Student: How does a binder grip a surface where a tryptophan lies among threonines, glycines and charged residues? That is the problem posed by this bacterial cupin type-2 domain-containing protein.

The target is: MGRTGVAEDRHHSFAAASLEEVTAHGGARPILTRRVVGRTDSLNFIDLTVVPSGSDIGVHTHADDNEEIYVVVSGNATMRVDGRTIAVSPGDVVVNRPGGTHGLWNTGDEEVRLVVIEVPRGRAGRTVP

The starting minibinder is: QFTAAERRRSREAKRFIRDLEALFEKVRAKKPSRSREKYARVVELIVSLLRKILEEFADDPDVRAAAERVIRKLEAELRALDAEQQ

Modelled complex:
């Protein structure tokens, strides 16, 4: 019988994550991130990401071989999504389509916490189990 | 002459510049509740976004003029902050 608090590779949290500082897509100031799930058959990755006040994930265009999902856990940010500027807040989910352009910046007072999920396109195809 | 796609990109860039200027105004309205360091950092972030637009649209004079106008406004704000600390 399994236990609550599964193996390290199955349960991840912002509280336990060892975040590293990176400059994302030419952003003005670094973000903090940790890849908690690497490539699997169905996922390219899952990252836990913190965007401090005054930091950003630089606007960039995705290749058309993936789809990227941002889940806003806490804080408020502004995003560029395919030519539109939108405000995002906790509980929002933003889907960045293959070949799409997006960025996120934090001009608020509090850090922004995101779960970032990238899934492959083409390998997953149009399969019906 | 510009294609339909190029005209769309130009309109989107100009709208983005207007959105960034509006964002700066909201940030400035909250200046009294922020430390000078946090405020300057946020203004510098907006400038960096505008400078990326200048680079991307180097051959579009209208987009460049719009971005440069907003950058001058924000850089004046940053200079005023530096003067306050002198």
């Amino acid at each position: 019988m399994g236990r609550t608090g599964v193996a390290e590779d199955r349960h991840h949290s912002f509280a336990a994550a060892s975040l590293e500082e990176v400059t994302a897509h030419g952003g003005a100031r670094p973000i903090l991130t940790r890849r908690v799930v690497g490539r699997t058959d169905s996922l390219n990755f899952i990252d836990l990401t913190v965007v401090p006040s005054g930091s950003d994930i630089g606007v960039h265009t995705h290749a058309d071989d993936n789809e990227e999902i941002y889940v806003v856990v806490s804080g408020n940010a502004t995003m560029r999504v395919d030519g539109r500027t939108i405000a995002v807040s906790p509980g929002d989910v933003v889907v960045n389509r293959p070949g799409g352009t997006h960025g996120l910046w934090n001009t608020g007072d509090e850090e922004v916490r995101l779960v970032v999920i990238e899934v492959p396109r083409g390998r997953a195809g149009r399969t019906v189990p | 002459q510009f294609t339909a796609a190029e005209r769309r990109r130009s309109r989107e860039a100009k709208r983005f510049i207007r959105d960034l200027e509006a964002l700066f105004e909201k940030v400035r309205a909250k200046k009294p509740s922020r430390s000078r360091e946090k405020y300057a950092r946020v203004v510098e972030l907006i400038v960096s976004l505008l400078r990326k637009i200048l680079e991307e649209f180097a051959d579009d004079p209208d987009v460049r003029a719009a971005a440069e106008r907003v950058i001058r406004k924000l850089e004046a704000e940053l200079r005023a902050l530096d003067a306050e600390q002198q």

Tutor: It has to cover nonpolar surface while compensating polar groups for the water they lose. All structures and effects on binding here come from a prediction model, not from laboratory measurement.

Student: Would L to Q at position 23, in the binder's first helix, be expected to raise or lower binding?

Tutor: Raise it greatly, in the prediction. Leucine rests against target W105 and T107, whereas glutamine hydrogen-bonds to both and to target T78. Its amide probably satisfies polar groups that leucine can only cover. This variant becomes the running best.

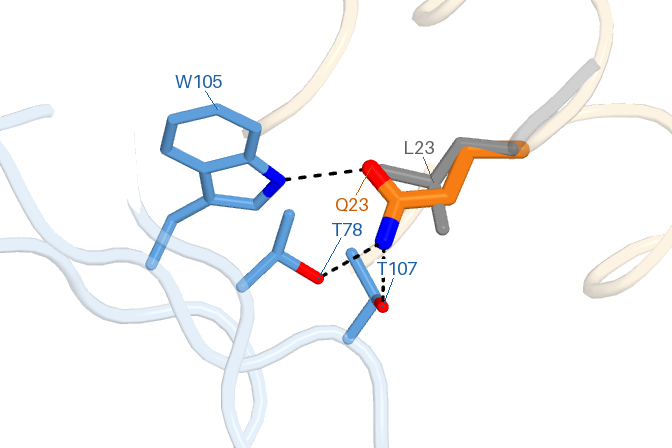
L to Q at position 23, with the old side chain gray, the new one orange, and target T78, W105 and T107 blue. In every panel, a dashed line is a polar contact in that particular model; only those that persist from model to model count as bonds in the text.

Student: How do you rate V to H at position 42, in the second helix?

Tutor: Neutral for predicted binding, so valine stays. Histidine still touches target T107 and adds hydrogen bonds to S53 and the backbone of T107 and G108. But binder Q23 and I46 lose their hold on T107, which may cancel the gain.

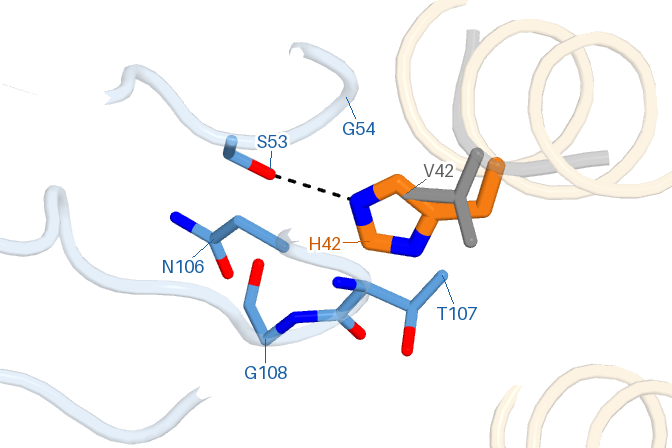
V to H at position 42, with target S53, T107 and G108.

Student: Would the variant with K to S at position 52 bind less well than the running best?

Tutor: Yes, far less well, as modelled. This second-helix lysine hydrogen-bonds to the backbone of target G26 and forms a salt bridge with D56. Serine, apparently too short to reach, has no lasting contact.

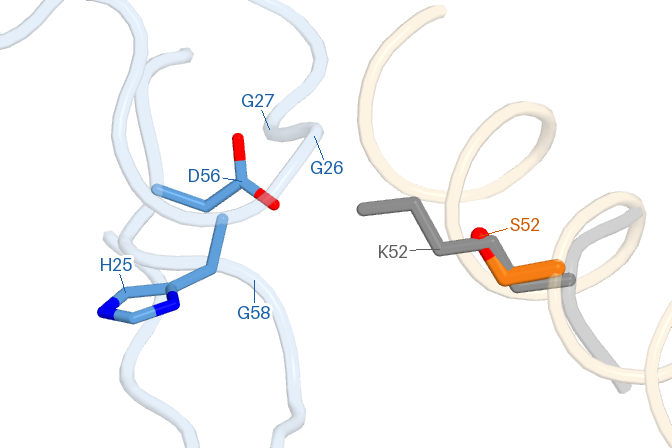
K to S at position 52, with target G26 and D56.

Student: After L to F at position 45, how well does the binder bind?

Tutor: Much less well, the model predicts. From the second helix, leucine lies against target G54, S55, D56 and W105. Phenylalanine keeps these and also reaches A28, R29 and T107. The contacts don't explain the loss, though the ring may fit awkwardly.

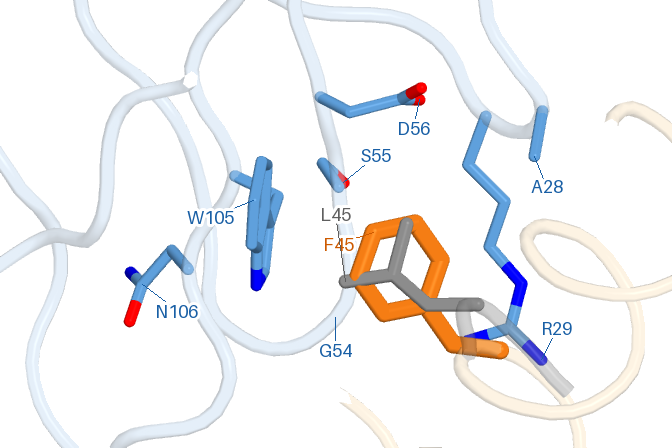
L to F at position 45, with target A28, R29, G54, S55, D56 and W105.

Student: Would Q to Y at position 23 make the binder better?

Tutor: Probably not; the prediction is far worse. Tyrosine hydrogen-bonds to target T78 and leans on W105, but glutamine's bonds to W105 and T107 disappear. A hydroxyl on a rigid ring seems unable to replace the amide.

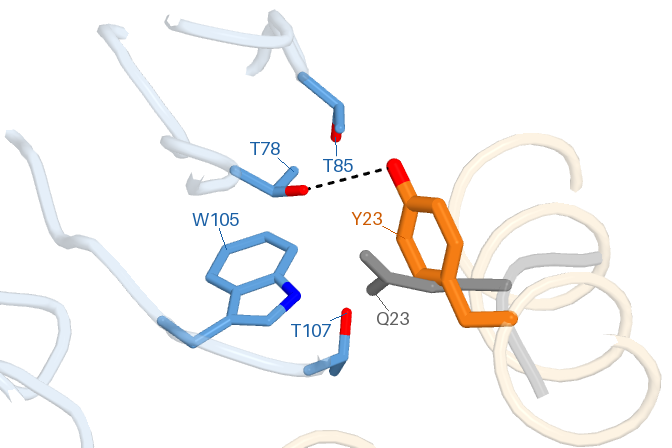
Q to Y at position 23, with target T78, W105 and T107.

Student: Would R to K at position 41 be expected to raise or lower binding?

Tutor: Neither; predicted binding is about the same, and arginine stays. Either second-helix side chain sits against target R29, so the mutation leaves like charges close together.

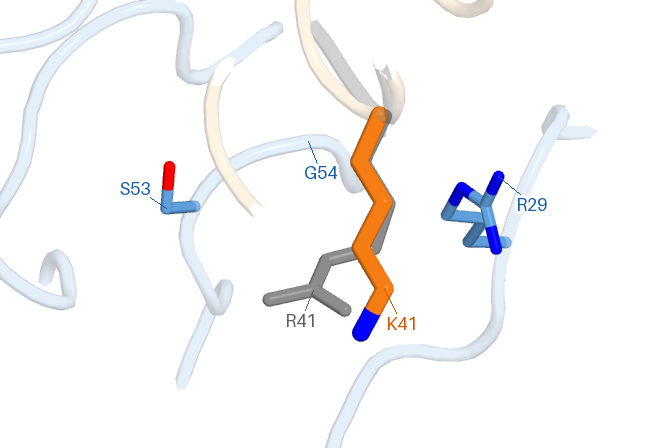
R to K at position 41, with target R29.

Student: How do you rate F to N at position 16, in the first helix?

Tutor: Neutral, as computed, so it is not kept. Phenylalanine touches target R80 and W105. Asparagine keeps R80 and trades W105 for hydrogen bonds to T85 and the G83 backbone, plausibly an even exchange.

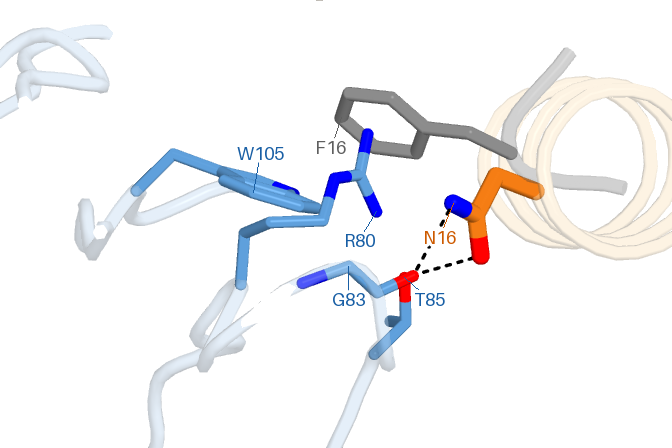
F to N at position 16, with target R80, G83, T85 and W105.

Student: Would the variant with R to K at position 9 bind less well?

Tutor: No, it is predicted to bind about as well. Neither residue makes a stable target contact from this early part of the first helix, and arginine remains.

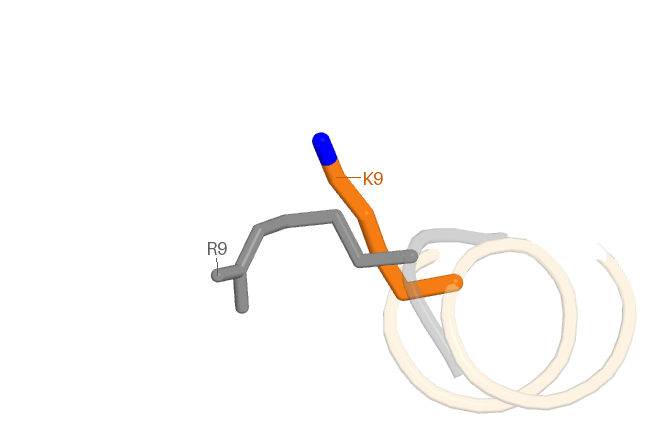
R to K at position 9, with no target residue near enough to draw.

Student: After R to H at position 15, how well does it bind?

Tutor: About as well as before, in the model, so the running best stands. The first-helix arginine hydrogen-bonds to the backbone of target G83, while histidine finds no regular partner. That bond appears dispensable.

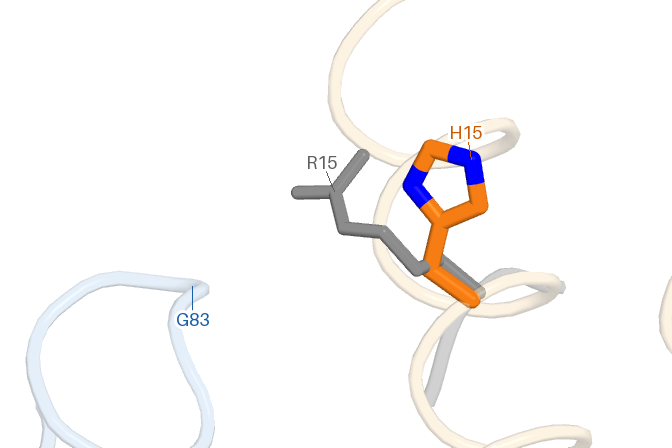
R to H at position 15, with target G83.

Student: Would E to Y at position 12 improve the binder?

Tutor: Probably not; it is predicted to be worse. This first-helix glutamate has a backbone hydrogen bond with target R80. Tyrosine only grazes R80 and G83, seemingly too little to repay the lost bond.

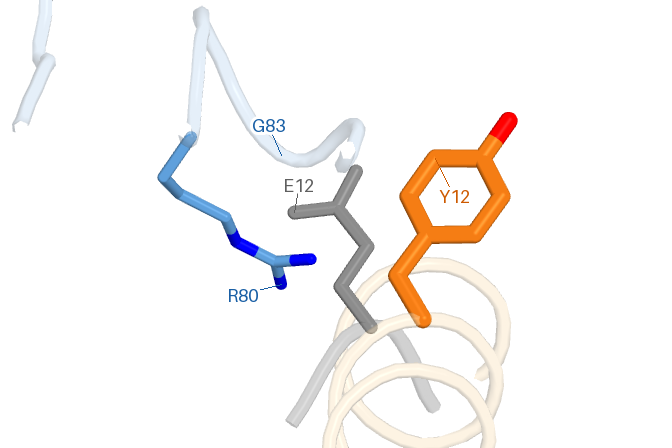
E to Y at position 12, with target R80 and G83.

Student: Would R to Q at position 34, in the binder's loop, raise or lower binding?

Tutor: Lower it, the model suggests. Arginine forms a salt bridge with target D109 and hydrogen-bonds to the T107 backbone. Glutamine loses both, though it and binder K38 hydrogen-bond to D109. The charge pairing probably matters.

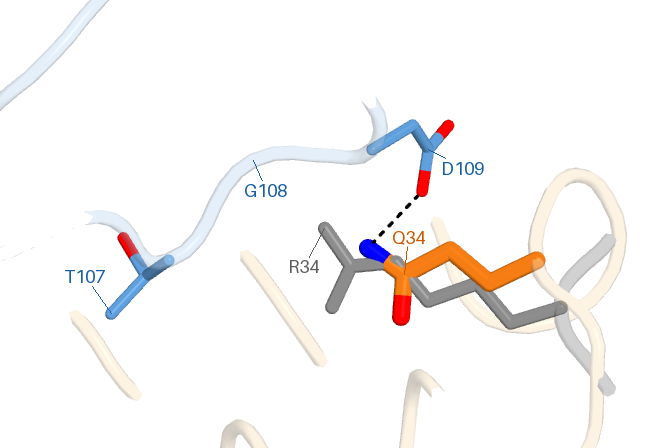
R to Q at position 34, with target T107, G108 and D109.

Student: How do you rate Q to I at position 23?

Tutor: Very harmful to predicted binding. Isoleucine touches target T78, W105 and T107, glutamine's own partners, but cannot hydrogen-bond through its side chain. Together with leucine and tyrosine, it suggests that filling this space is not enough.

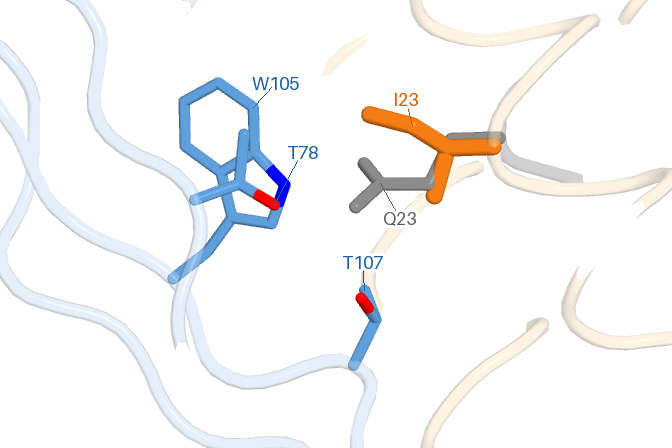
Q to I at position 23, with target T78, W105 and T107.

Student: Would the variant with I to T at position 46 bind less well?

Tutor: Yes, far less well, by prediction. The second-helix isoleucine rests on target T107, which threonine hardly reaches. Binder L20 also loses contact with target W105, Q23 its bond to W105, and R34 its bond to T107. Isoleucine may therefore brace the surrounding interface.

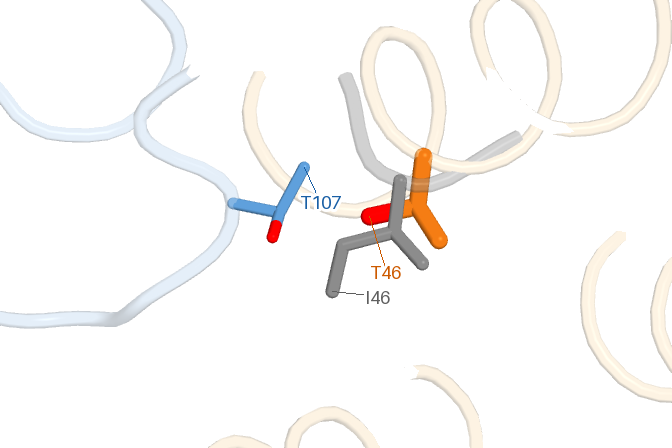
I to T at position 46, with target T107 and the old binder laid onto the new pose.

Student: After K to Y at position 52, how well does it bind?

Tutor: Much less well than before, as computed. Tyrosine settles against target V59, giving up lysine's links to G26 and D56. Since serine also fares badly, a long, positive side chain seems to be what counts.

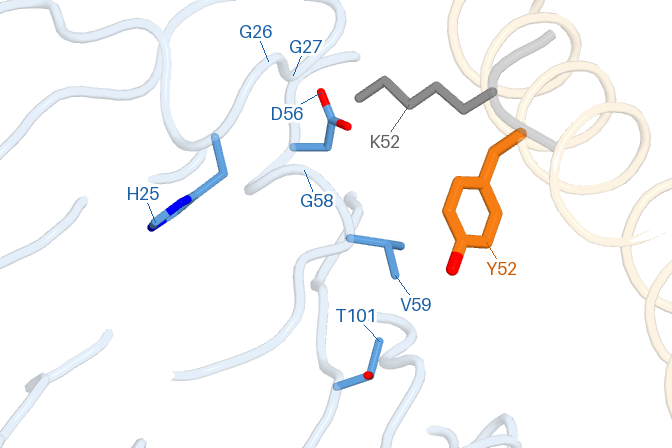
K to Y at position 52, with target G26, D56 and V59.

Student: Would L to E at position 45 make the binder better?

Tutor: Probably not; it looks far worse in the prediction. The model cannot place this variant reliably, so its contacts are unknown. Burying a carboxylate where leucine meets target W105 and the negative D56 would presumably be costly.

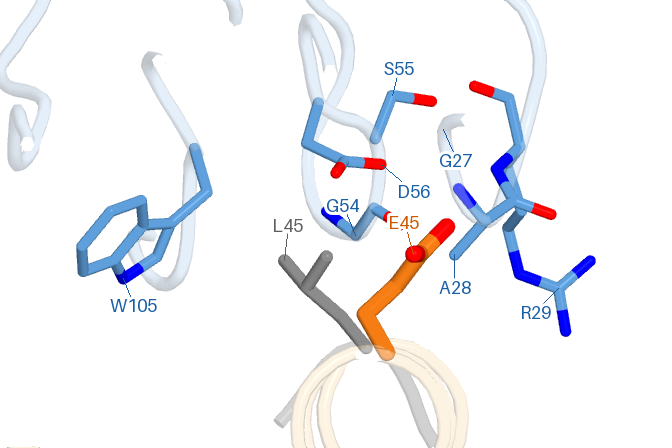
L to E at position 45, laid onto the earlier design's pose, with target D56 and W105.

Student: Would L to R at position 49, in the second helix, raise or lower binding?

Tutor: Lower it sharply, the model predicts. Both residues lie against target W105, but with arginine, binder K52 loses its bond to target G26. The added bulk and charge may disturb that nearby lysine.

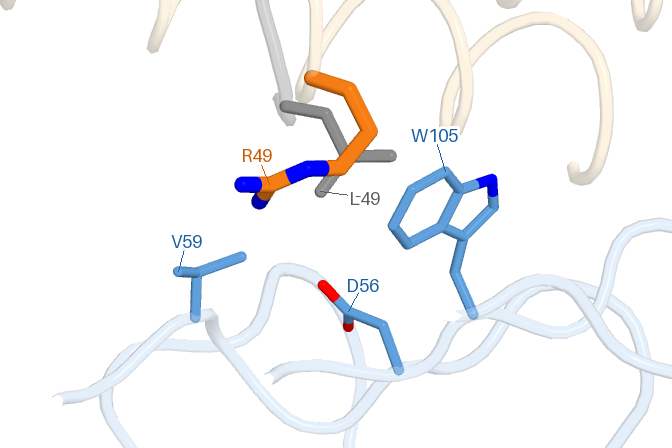
L to R at position 49, with target D56, V59 and W105.

Student: How do you rate L to Q at position 45?

Tutor: Very harmful, as modelled, and no trustworthy bound arrangement emerges. Glutamine is uncharged, so charge alone cannot explain this position. Leucine's nonpolar fit against target G54, S55, D56 and W105 seems to matter.

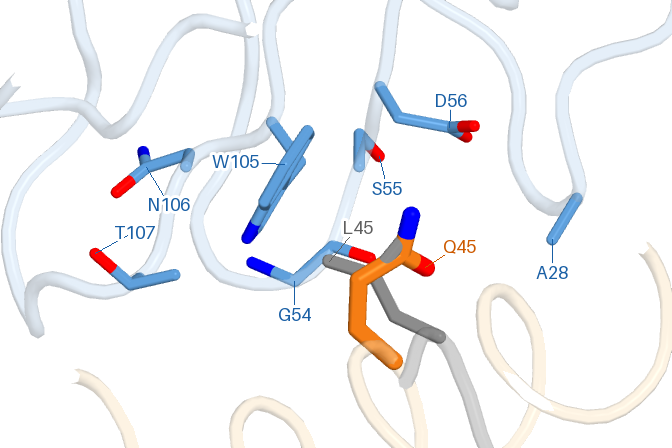
L to Q at position 45, with target G54, S55, D56 and W105.

Student: Would the variant with V to A at position 42 bind less well than the running best?

Tutor: No, it is predicted to bind better, and it is kept. Alanine still touches target T107, although binder Q23 retains only its hydrogen bond there. Binder R34 gains a bond to the target's G108 backbone, and binder K38 to its D109 backbone. The smaller side chain may let that target loop settle closer.

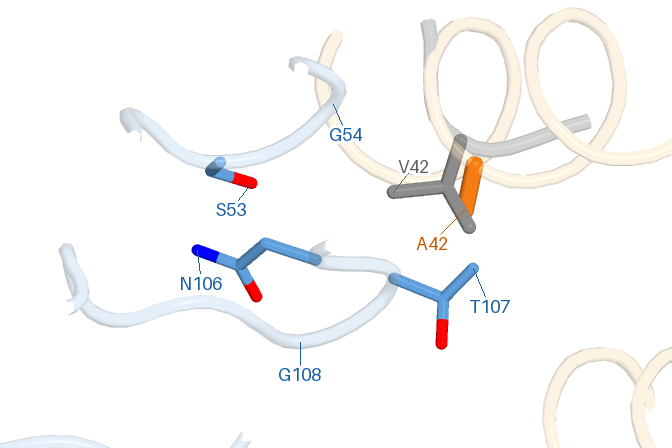
V to A at position 42, with target S53, T107 and G108.

Student: Which design is best overall?

Tutor: The one with L to Q at position 23 and V to A at position 42. It is predicted to be far better than the start, with a confidently modelled interface.

Its sequence is: QFTAAERRRSREAKRFIRDLEAQFEKVRAKKPSRSREKYARAVELIVSLLRKILEEFADDPDVRAAAERVIRKLEAELRALDAEQQ

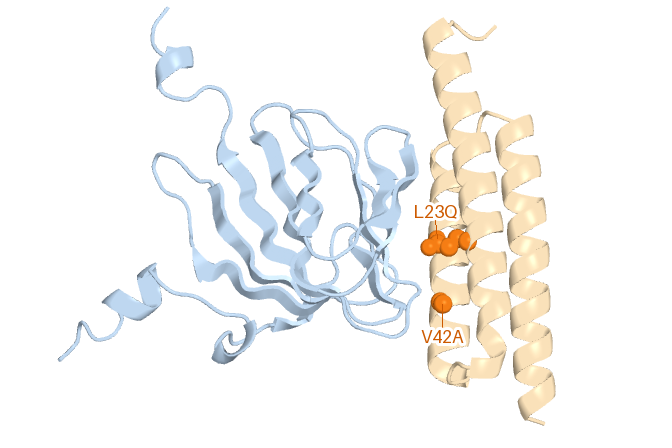
The final complex, with the target pale blue, the binder pale orange, and binder Q23 and A42 as orange spheres.

Student: So what does this target want from a binder?

Tutor: The predictions favor glutamine at binder position 23, hydrogen-bonding to target T78, W105 and T107. Nearby they favor aliphatic packing from binder L45, I46 and L49, with a small alanine at 42. They also favor long, positive side chains at 34, for target D109, and at 52, near target G26 and D56. Binder positions 9, 15, 16 and 41 tolerate the mutations tried.

They disfavor leucine, isoleucine or tyrosine at 23, a polar or aromatic residue at 45, threonine at 46, arginine at 49, tyrosine in place of glutamate at 12, and losing the charge at 34 or 52.